Engineer: The target is bacterial phosphoribosylglycinamide formyltransferase 1, an enzyme of purine synthesis. The site is a spread of loops with neighboring helices and strands, and the design is a 64-residue minibinder.

Target sequence: MKILFLGPQRPHLIDFIKSFNDEVIHIESSLIERPEILNYTDFILSYGYQHIIKKEIVARFPKKIINLHISYLPWNRGTDPNLWSFLENTPKGVTIHFIDEGLDTGEILAQERVTFDTKETLLTSYEYLTKRIEKLFCRIWPDVRNGTIKSYPQPPGGSFHRSQDRAQYEYLLIKGWDTSVSELSGKAHKY

Starting binder: MLTEDQGYFRGALEDLVEELKKKGFPDVTNKEAFEIKKAFRKRGLSWLKLVKFAMEVLKEKRKQ

Computed backbone of the complex, before any changes:
């Protein structure tokens, strides 16, 4: 297959995908700049990709676009899922799902719930979630690749955040990525 | 480098583009916003500082 990998550089994952004798094209930029590449694409992987994939593209790849998202969907759709999971004290974890027209609303292929203790920081929790989702991806990829995996609709509820929503809580990030999760937990949980 | 990826989520760039259009840059492109966000990546986690940085870059670029 010809795989389009969307997002930041992930050499370990790209090497894993290539081990299936598939071609991988890696792009961080918008697909608007290179629309012809879609004519050579069989499957799309999105992991940390910052651009919205337009509905016209989604329609061309039914059940052929997946996203790796570092939250326990349906909680923390959208931006900064790790941060919001602490701020709002939600379920935490990692989810692999199909992309539909919404932001992180597509059917779930697999997910793993996690818990963190008070010793963690935004950095250490992010690193752990990254390890867990990449391991989850490697475990399910053969069945996703072959079309044998089952998916299911997301349950109702959850949460959604845009980038600007974090502005009022940025005063809590006194050590940046080294900020303790104990300083964040529940600070945005509404009365 | 891996720590700098924490702000990379689908739709994050469109959030920045939408905000910059509201702030007086209606012609800002996704490409411009992406390059600005990459240039900002070592300056911290602040949404407000990112928007302010982006406005300064665009103001300078539009002079040329």
């Amino acid at each position: 297959m010809k795989i389009l990998f969307l997002g930041p550089q992930r050499p370990h994952l790209i090497d894993f995908i290539k081990s299936f004798n598939d071609e991988v094209i890696h792009i961080e930029s918008s697909l608007i700049e290179r629309p012809e590449i879609l004519n050579y694409t069989d499957f799309i992987l999105s992991y940390g990709y910052q651009h919205i994939i337009k509905k016209e593209i989604v329609a061309r790849f039914p059940k052929k676009i997946i996203n790796l998202h570092i939250s326990y969907l349906p909680w923390n759709r959208g931006t900064d899922p790790n941060l919001w999971s602490f701020l709002e004290n939600t379920p935490k974890g990692v989810t692999i799902h199909f992309i539909d027209e919404g932001l992180d609303t597509g059917e779930i292929l697999a997910q793993e719930r996690v818990t963190f203790d008070t010793k963690e920081t935004l950095l250490t929790s992010y690193e752990y979630l990254t390890k867990r989702i990449e391991k989850l991806f490697c475990r399910i990829w053969p069945d996703v690749r072959n079309g044998t995996i089952k998916s299911y609709p997301q349950p109702p509820g959850g949460s959604f955040h845009r980038s600007q929503d974090r502005a009022q809580y940025e005063y809590l990030l006194i050590k940046g990525w080294d900020t303790s999760v104990s300083e964040l937990s529940g600070k945005a949980h509404k009365y | 480098m891996l720590t700098e990826d924490q702000g990379y989520f689908r739709g994050a760039l469109e959030d920045l583009v939408e905000e910059l259009k509201k702030k007086g840059f209606p012609d800002v492109t996704n490409k411009e916003a992406f390059e600005i966000k990459k240039a900002f990546r070592k300056r911290g986690l602040s949404w407000l500082k990112l928007v302010k940085f982006a406005m300064e870059v665009l103001k300078e670029k539009r002079k040329q």

Analyst: The structures are computed, and every effect on binding is estimated from them without an experimental test. Each round is compared with the parent, the best design up to that point.

Engineer: What does Tyr8Gln/Leu13Val do, in the binder's opening loop and first helix?

Analyst: The pair ranks far better and becomes the parent. Tyr8 has no stable partner, while Gln8 grazes target Gly48 and Gln50. Val13, like leucine, sits against target Gln50 and His51 and keeps the backbone hydrogen bond to Gln50. These small changes don't explain so large a gain, and neither swap can be credited alone.

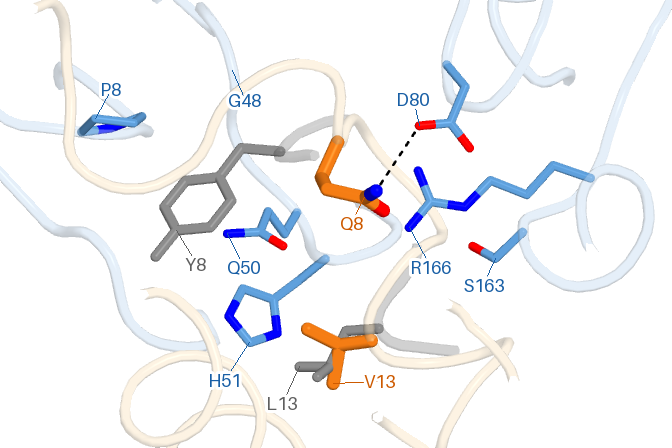
Tyr8Gln/Leu13Val near target Gly48, Gln50 and His51, with old side chains gray, new ones orange and target residues blue. In every panel, a dashed line is a polar contact in that particular model; the text goes by what most predictions agree on, which may be fewer bonds.

Engineer: And Glu14Gly, in the first helix?

Analyst: That is expected to hurt badly. Glu14 lies against target His51 and Ile52 and hydrogen-bonds to the Ile52 backbone, whereas the glycine variant cannot be placed reliably. Glycine removes that side chain and may also loosen the helix.

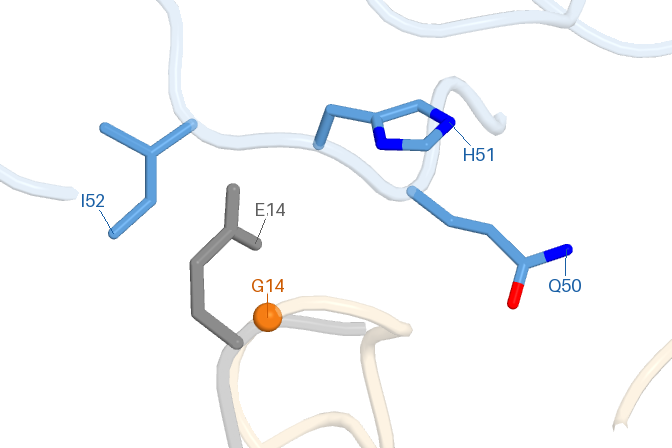
Glu14Gly laid onto the parent's pose, beside target Gln50, His51 and Ile52.

Engineer: How does Phe34Gln fare in the second helix?

Analyst: It ranks about the same, so the parent stays. The ring rests on target Glu28, Ser29 and His51. Glutamine hydrogen-bonds to His51 and the Glu28 backbone, and binder Asn30 also bonds to His51. Polar contacts seem to compensate for the ring.

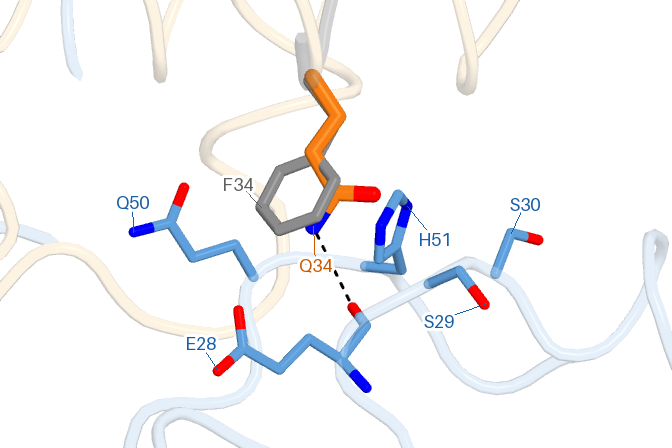
Phe34Gln with target Glu28, Ser29 and His51.

Engineer: What about Phe34Ile?

Analyst: It ranks worse, despite added contacts from binder Asn30 and Trp47. Isoleucine only skims target Glu28, Gln50 and His51, probably because it offers neither the ring's broad face nor glutamine's hydrogen bonds.

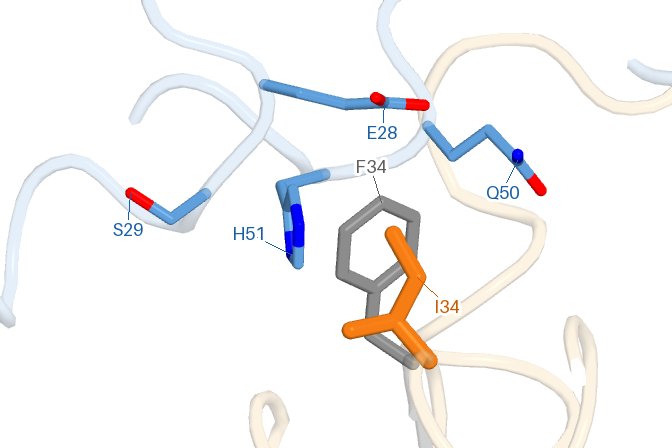
Phe34Ile with target Glu28, Gln50 and His51.

Engineer: What happens with Ala12Ile, in the first helix?

Analyst: The design ranks far worse. Ala12 shares a backbone hydrogen bond with target Gln50. With isoleucine the binder sits differently, and this residue meets target Leu123, Tyr126, Glu127 and Trp177. The original arrangement may have no room for a bulky, branched side chain.

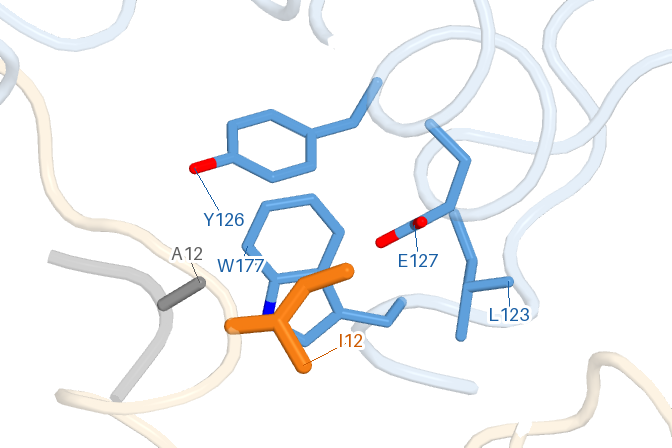
Ala12Ile near target Leu123, Tyr126 and Trp177, with the parent laid onto the new pose.

Engineer: And Gln6Arg, in the opening loop?

Analyst: Little change is expected, and Gln6 stays. Glutamine contacts target Tyr126, while the longer arginine also reaches Leu123 and Trp177. Touching more of the target does not necessarily improve a design.

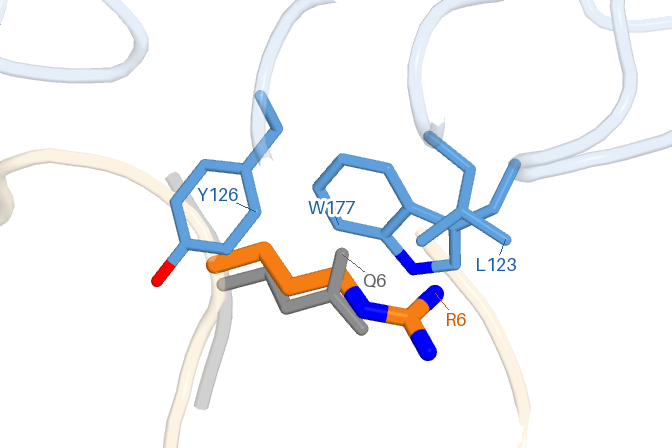
Gln6Arg with target Leu123, Tyr126 and Trp177.

Engineer: How about Arg10Leu/Glu14Lys, spanning that loop and the first helix?

Analyst: Together they rank far worse, and the binder's placement becomes uncertain. In the parent, Arg10 forms a salt bridge with target Asp104 and lies against Tyr49 and Ile99, while Glu14 bonds to the target's Ile52 backbone. Leucine cannot form that bridge and lysine reverses a charge, so either could contribute.

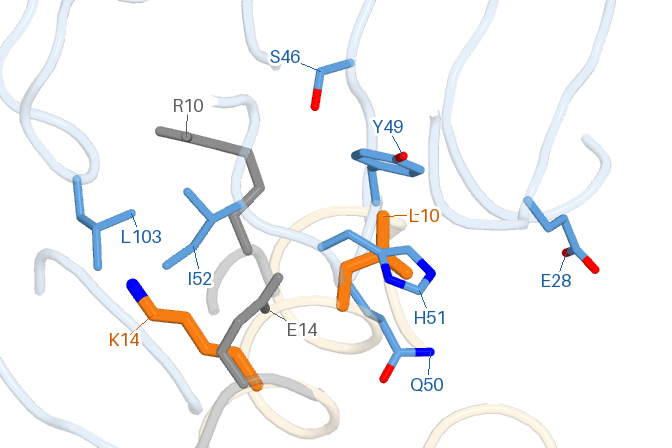
Arg10Leu/Glu14Lys laid onto the parent's pose, near target Tyr49, His51 and Ile52.

Engineer: What does Phe9Thr do in the opening loop?

Analyst: It is expected to help and is carried forward. Phenylalanine only brushes target Tyr49, Gln50, Gly78 and Thr79. Threonine nestles against Gly78, Thr79 and Pro81, hydrogen-bonding to the backbone of the first two. A small hydroxyl-bearing side chain likely suits this exposed backbone better than a large ring.

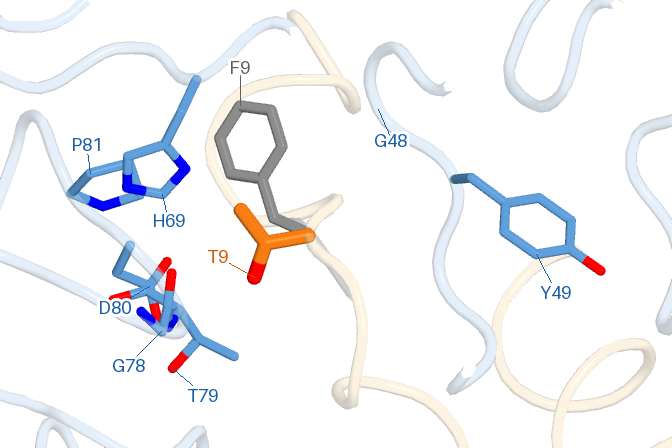
Phe9Thr with target Gly78, Thr79 and Pro81.

Engineer: And Glu18Asp, along the first helix?

Analyst: The ranking is essentially unchanged, so Glu18 remains. Both acids form a salt bridge with target Arg162, whose flexible side chain presumably accommodates the shorter reach.

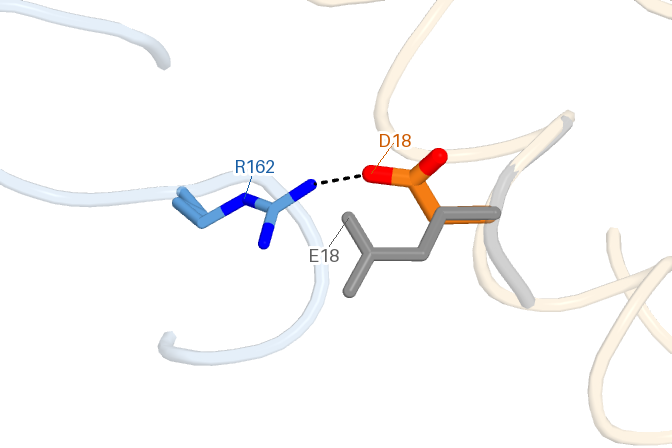
Glu18Asp with target Arg162.

Engineer: What about Leu2Arg, near the binder's N-terminus?

Analyst: This ranks better and becomes the parent. Leucine leans on target Trp177, whereas arginine merely grazes Tyr126, which hardly explains the gain. Binder Gly7 acquires a backbone hydrogen bond with target Asp80, so the benefit may come from how the loop settles.

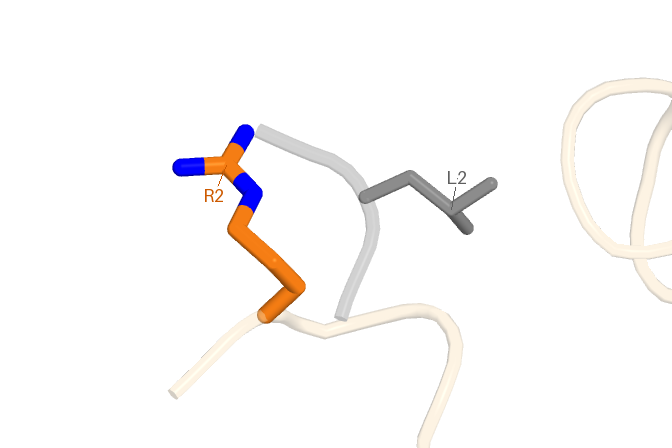
Leu2Arg with the parent laid onto the new pose and no target residue close enough to draw.

Engineer: How does Arg10Gln compare?

Analyst: It comes out about level, and the parent keeps arginine. Arg10 now lies among target Tyr49, His51, Ile53, Ile99 and Leu103, pairing with Asp104. Glutamine loses the salt bridge but retains the backbone bond to Tyr49, contacts Ile52, Ile53 and Leu103, and bonds to the Ile53 backbone. Elsewhere, binder Gly7 loses its bond and binder Glu4 pairs with the target's own Arg10. These exchanges may cancel out.

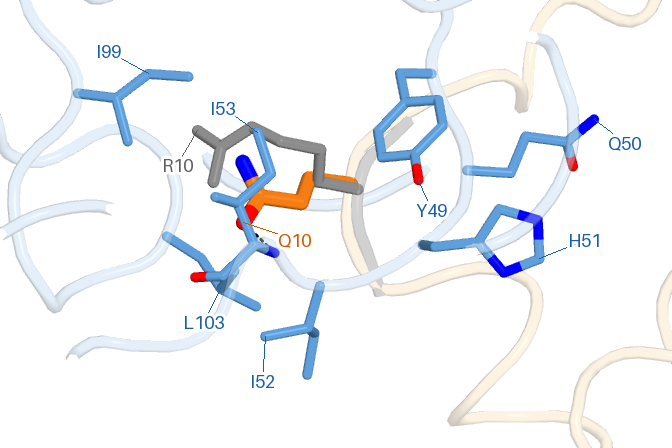
Arg10Gln with target Tyr49, Ile52, Ile53 and Leu103.

Engineer: And Gln6Phe?

Analyst: That swap is expected to hurt. In this parent, Gln6 hydrogen-bonds to target Asn82 and the Leu122 backbone while touching Tyr126 and Trp177. Phenylalanine retains only Trp177, and binder Thr3 loses contact with target Leu123. Since arginine is tolerated in an earlier parent, a flexible side chain with a polar tip seems preferable.

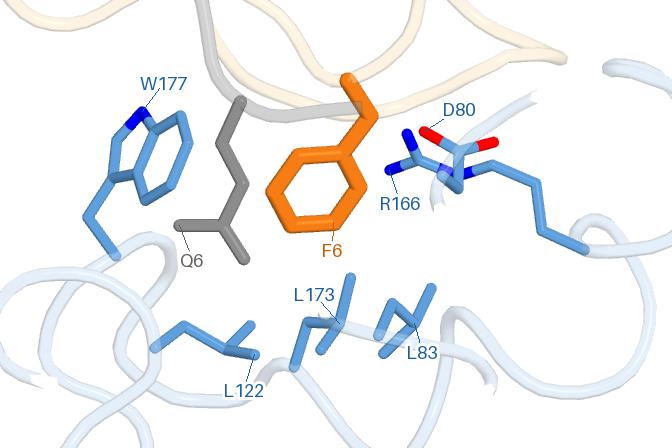
Gln6Phe near target Leu122 and Trp177, with the parent laid onto the new pose.

Engineer: What comes of Gln8Tyr/Thr9Gly, neighbors in that loop?

Analyst: The pair ranks worse. Tyr8 contacts target Gln50 as glutamine does, but Gly9 lacks threonine's hydrogen bonds to target Gly78 and Thr79 and its contact with Pro81. That suggests position 9 is responsible, though the round doesn't separate the swaps.

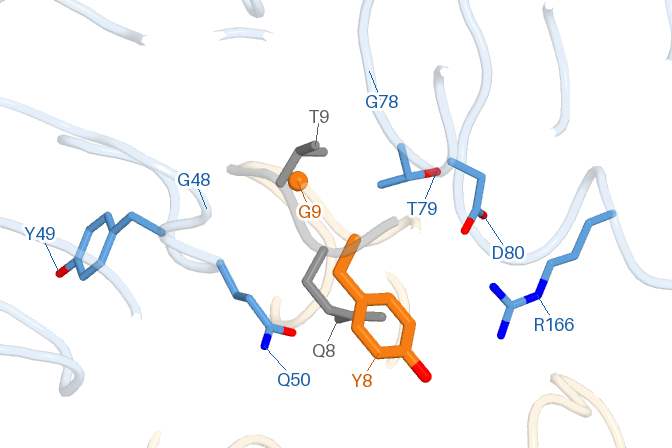
Gln8Tyr/Thr9Gly with target Gln50, Gly78 and Thr79.

Engineer: What about Arg10Asp?

Analyst: Aspartate ranks worse. The backbone bond to target Tyr49 survives, but arginine's packing is gone, and a negative charge now sits near target Asp104. Repulsion is a likely cause. Binder Thr9 also loses its bond to target Thr79.

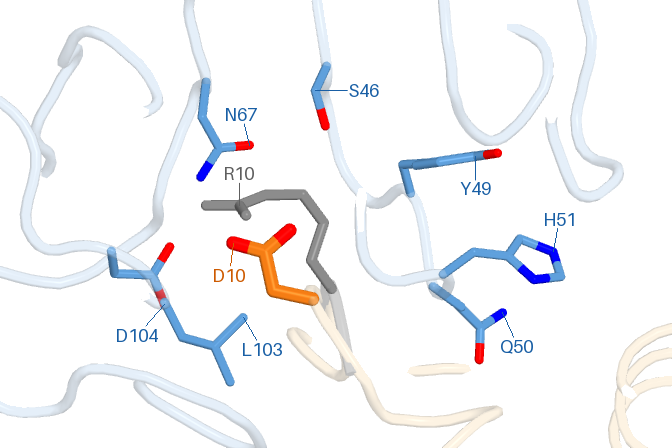
Arg10Asp with target Tyr49, Leu103 and Asp104.

Engineer: And Arg10Leu by itself?

Analyst: It is expected to hurt greatly. The binder shifts, and residue 10 leaves target Tyr49 and Asp104, bonding through its backbone to Ser163. Binder Gln6 loses its bonds to target Asn82 and Leu122 too. Given the results for glutamine and aspartate, this position seems to need reach and a hydrogen-bond donor more than positive charge itself.

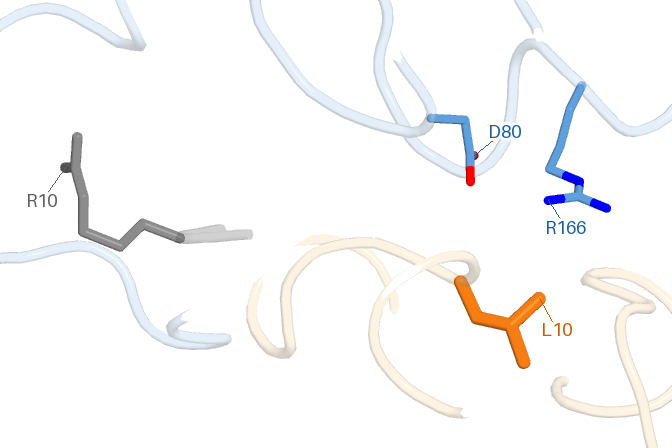
Arg10Leu near target Asp80 and Arg166, with the parent laid onto the new pose.

Engineer: How does Lys37His/Trp47Arg fare, in the second and third helices?

Analyst: It ranks far worse, which the direct contacts don't explain. His37 keeps the hydrogen bond to target Gln50, and Arg47 still meets Ser163 and Gln164 and bonds through its backbone to Glu170. Binder Lys38 gains a salt bridge to target Glu28, while binder Asp15 loses one to target Arg162. That loss may matter, but neither swap can be singled out.

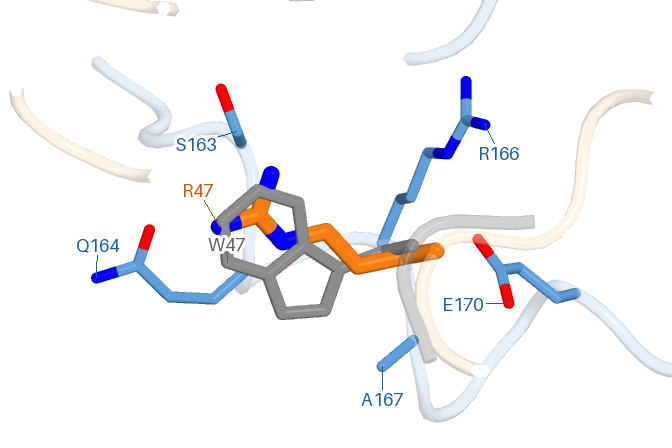
Trp47Arg with target Ser163, Gln164 and Glu170.

Engineer: And Asp5Asn/Leu45Lys, in the opening loop and the loop before the third helix?

Analyst: These are expected to hurt. Asp5 rests against target Pro8, which asparagine only brushes. Lys45 keeps leucine's backbone bond to target Arg166 and its contact with Trp177, but loses Gly176. Looser packing at either position could be the reason.

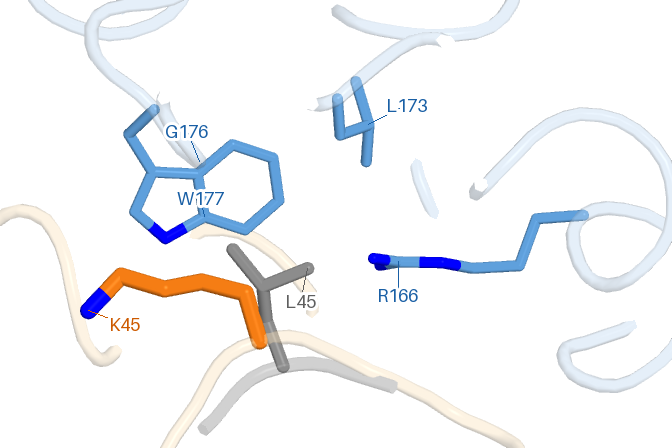
Leu45Lys with target Arg166, Gly176 and Trp177.

Engineer: What does Asp15Ser do in the first helix?

Analyst: Serine ranks far worse. Asp15 forms a salt bridge with target Arg162 and hydrogen-bonds to both the side chain and backbone of target Ser163. The shorter, neutral serine finds no lasting partner and the binder shifts, suggesting that the carboxylate anchors this helix.

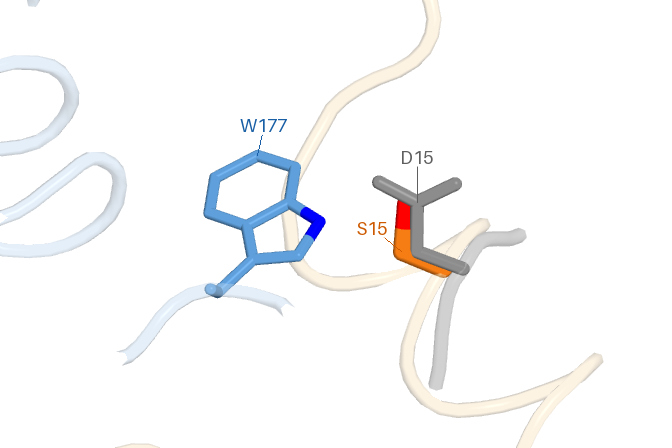
Asp15Ser near target Trp177, with the parent laid onto the new pose.

Engineer: Which design ranks best overall?

Analyst: The one carrying Leu2Arg/Tyr8Gln/Phe9Thr/Leu13Val. It ranks far better than the start, and its interface is predicted with confidence.

Final binder: MRTEDQGQTRGAVEDLVEELKKKGFPDVTNKEAFEIKKAFRKRGLSWLKLVKFAMEVLKEKRKQ

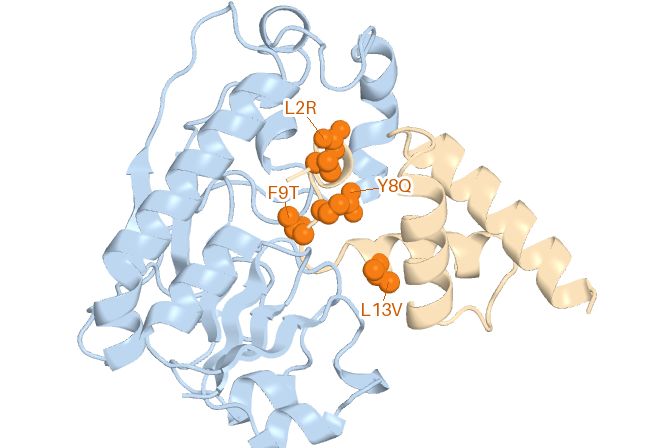
The final complex, with the target pale blue, the binder pale orange and side chains that differ from the start as orange spheres.

Engineer: So what does this target want from a binder?

Analyst: The predictions favor an opening loop and first helix that hydrogen-bond to the target's exposed backbone, with binder residues 10 to 13 following target Tyr49 and Gln50. In the loop, they favor a small polar threonine at 9, and arginine or glutamine at 6 and 10. Arg2 ranks above leucine, perhaps indirectly, and Gln8 and Val13 are supported as a pair.

In the helix, they favor a small Ala12, Glu14 against target Ile52, and Asp15 against target Arg162 and Ser163. Either acid serves at 18. Farther along, position 34 accepts phenylalanine or glutamine beside target His51.

The swaps to avoid, by these predictions, put phenylalanine at 6, leucine or aspartate at 10, or isoleucine at 12 or 34, or remove the acid at 14 or 15. Binder Asp5, Lys37, Leu45 and Trp47 also seem worth keeping, though that evidence comes only from paired swaps.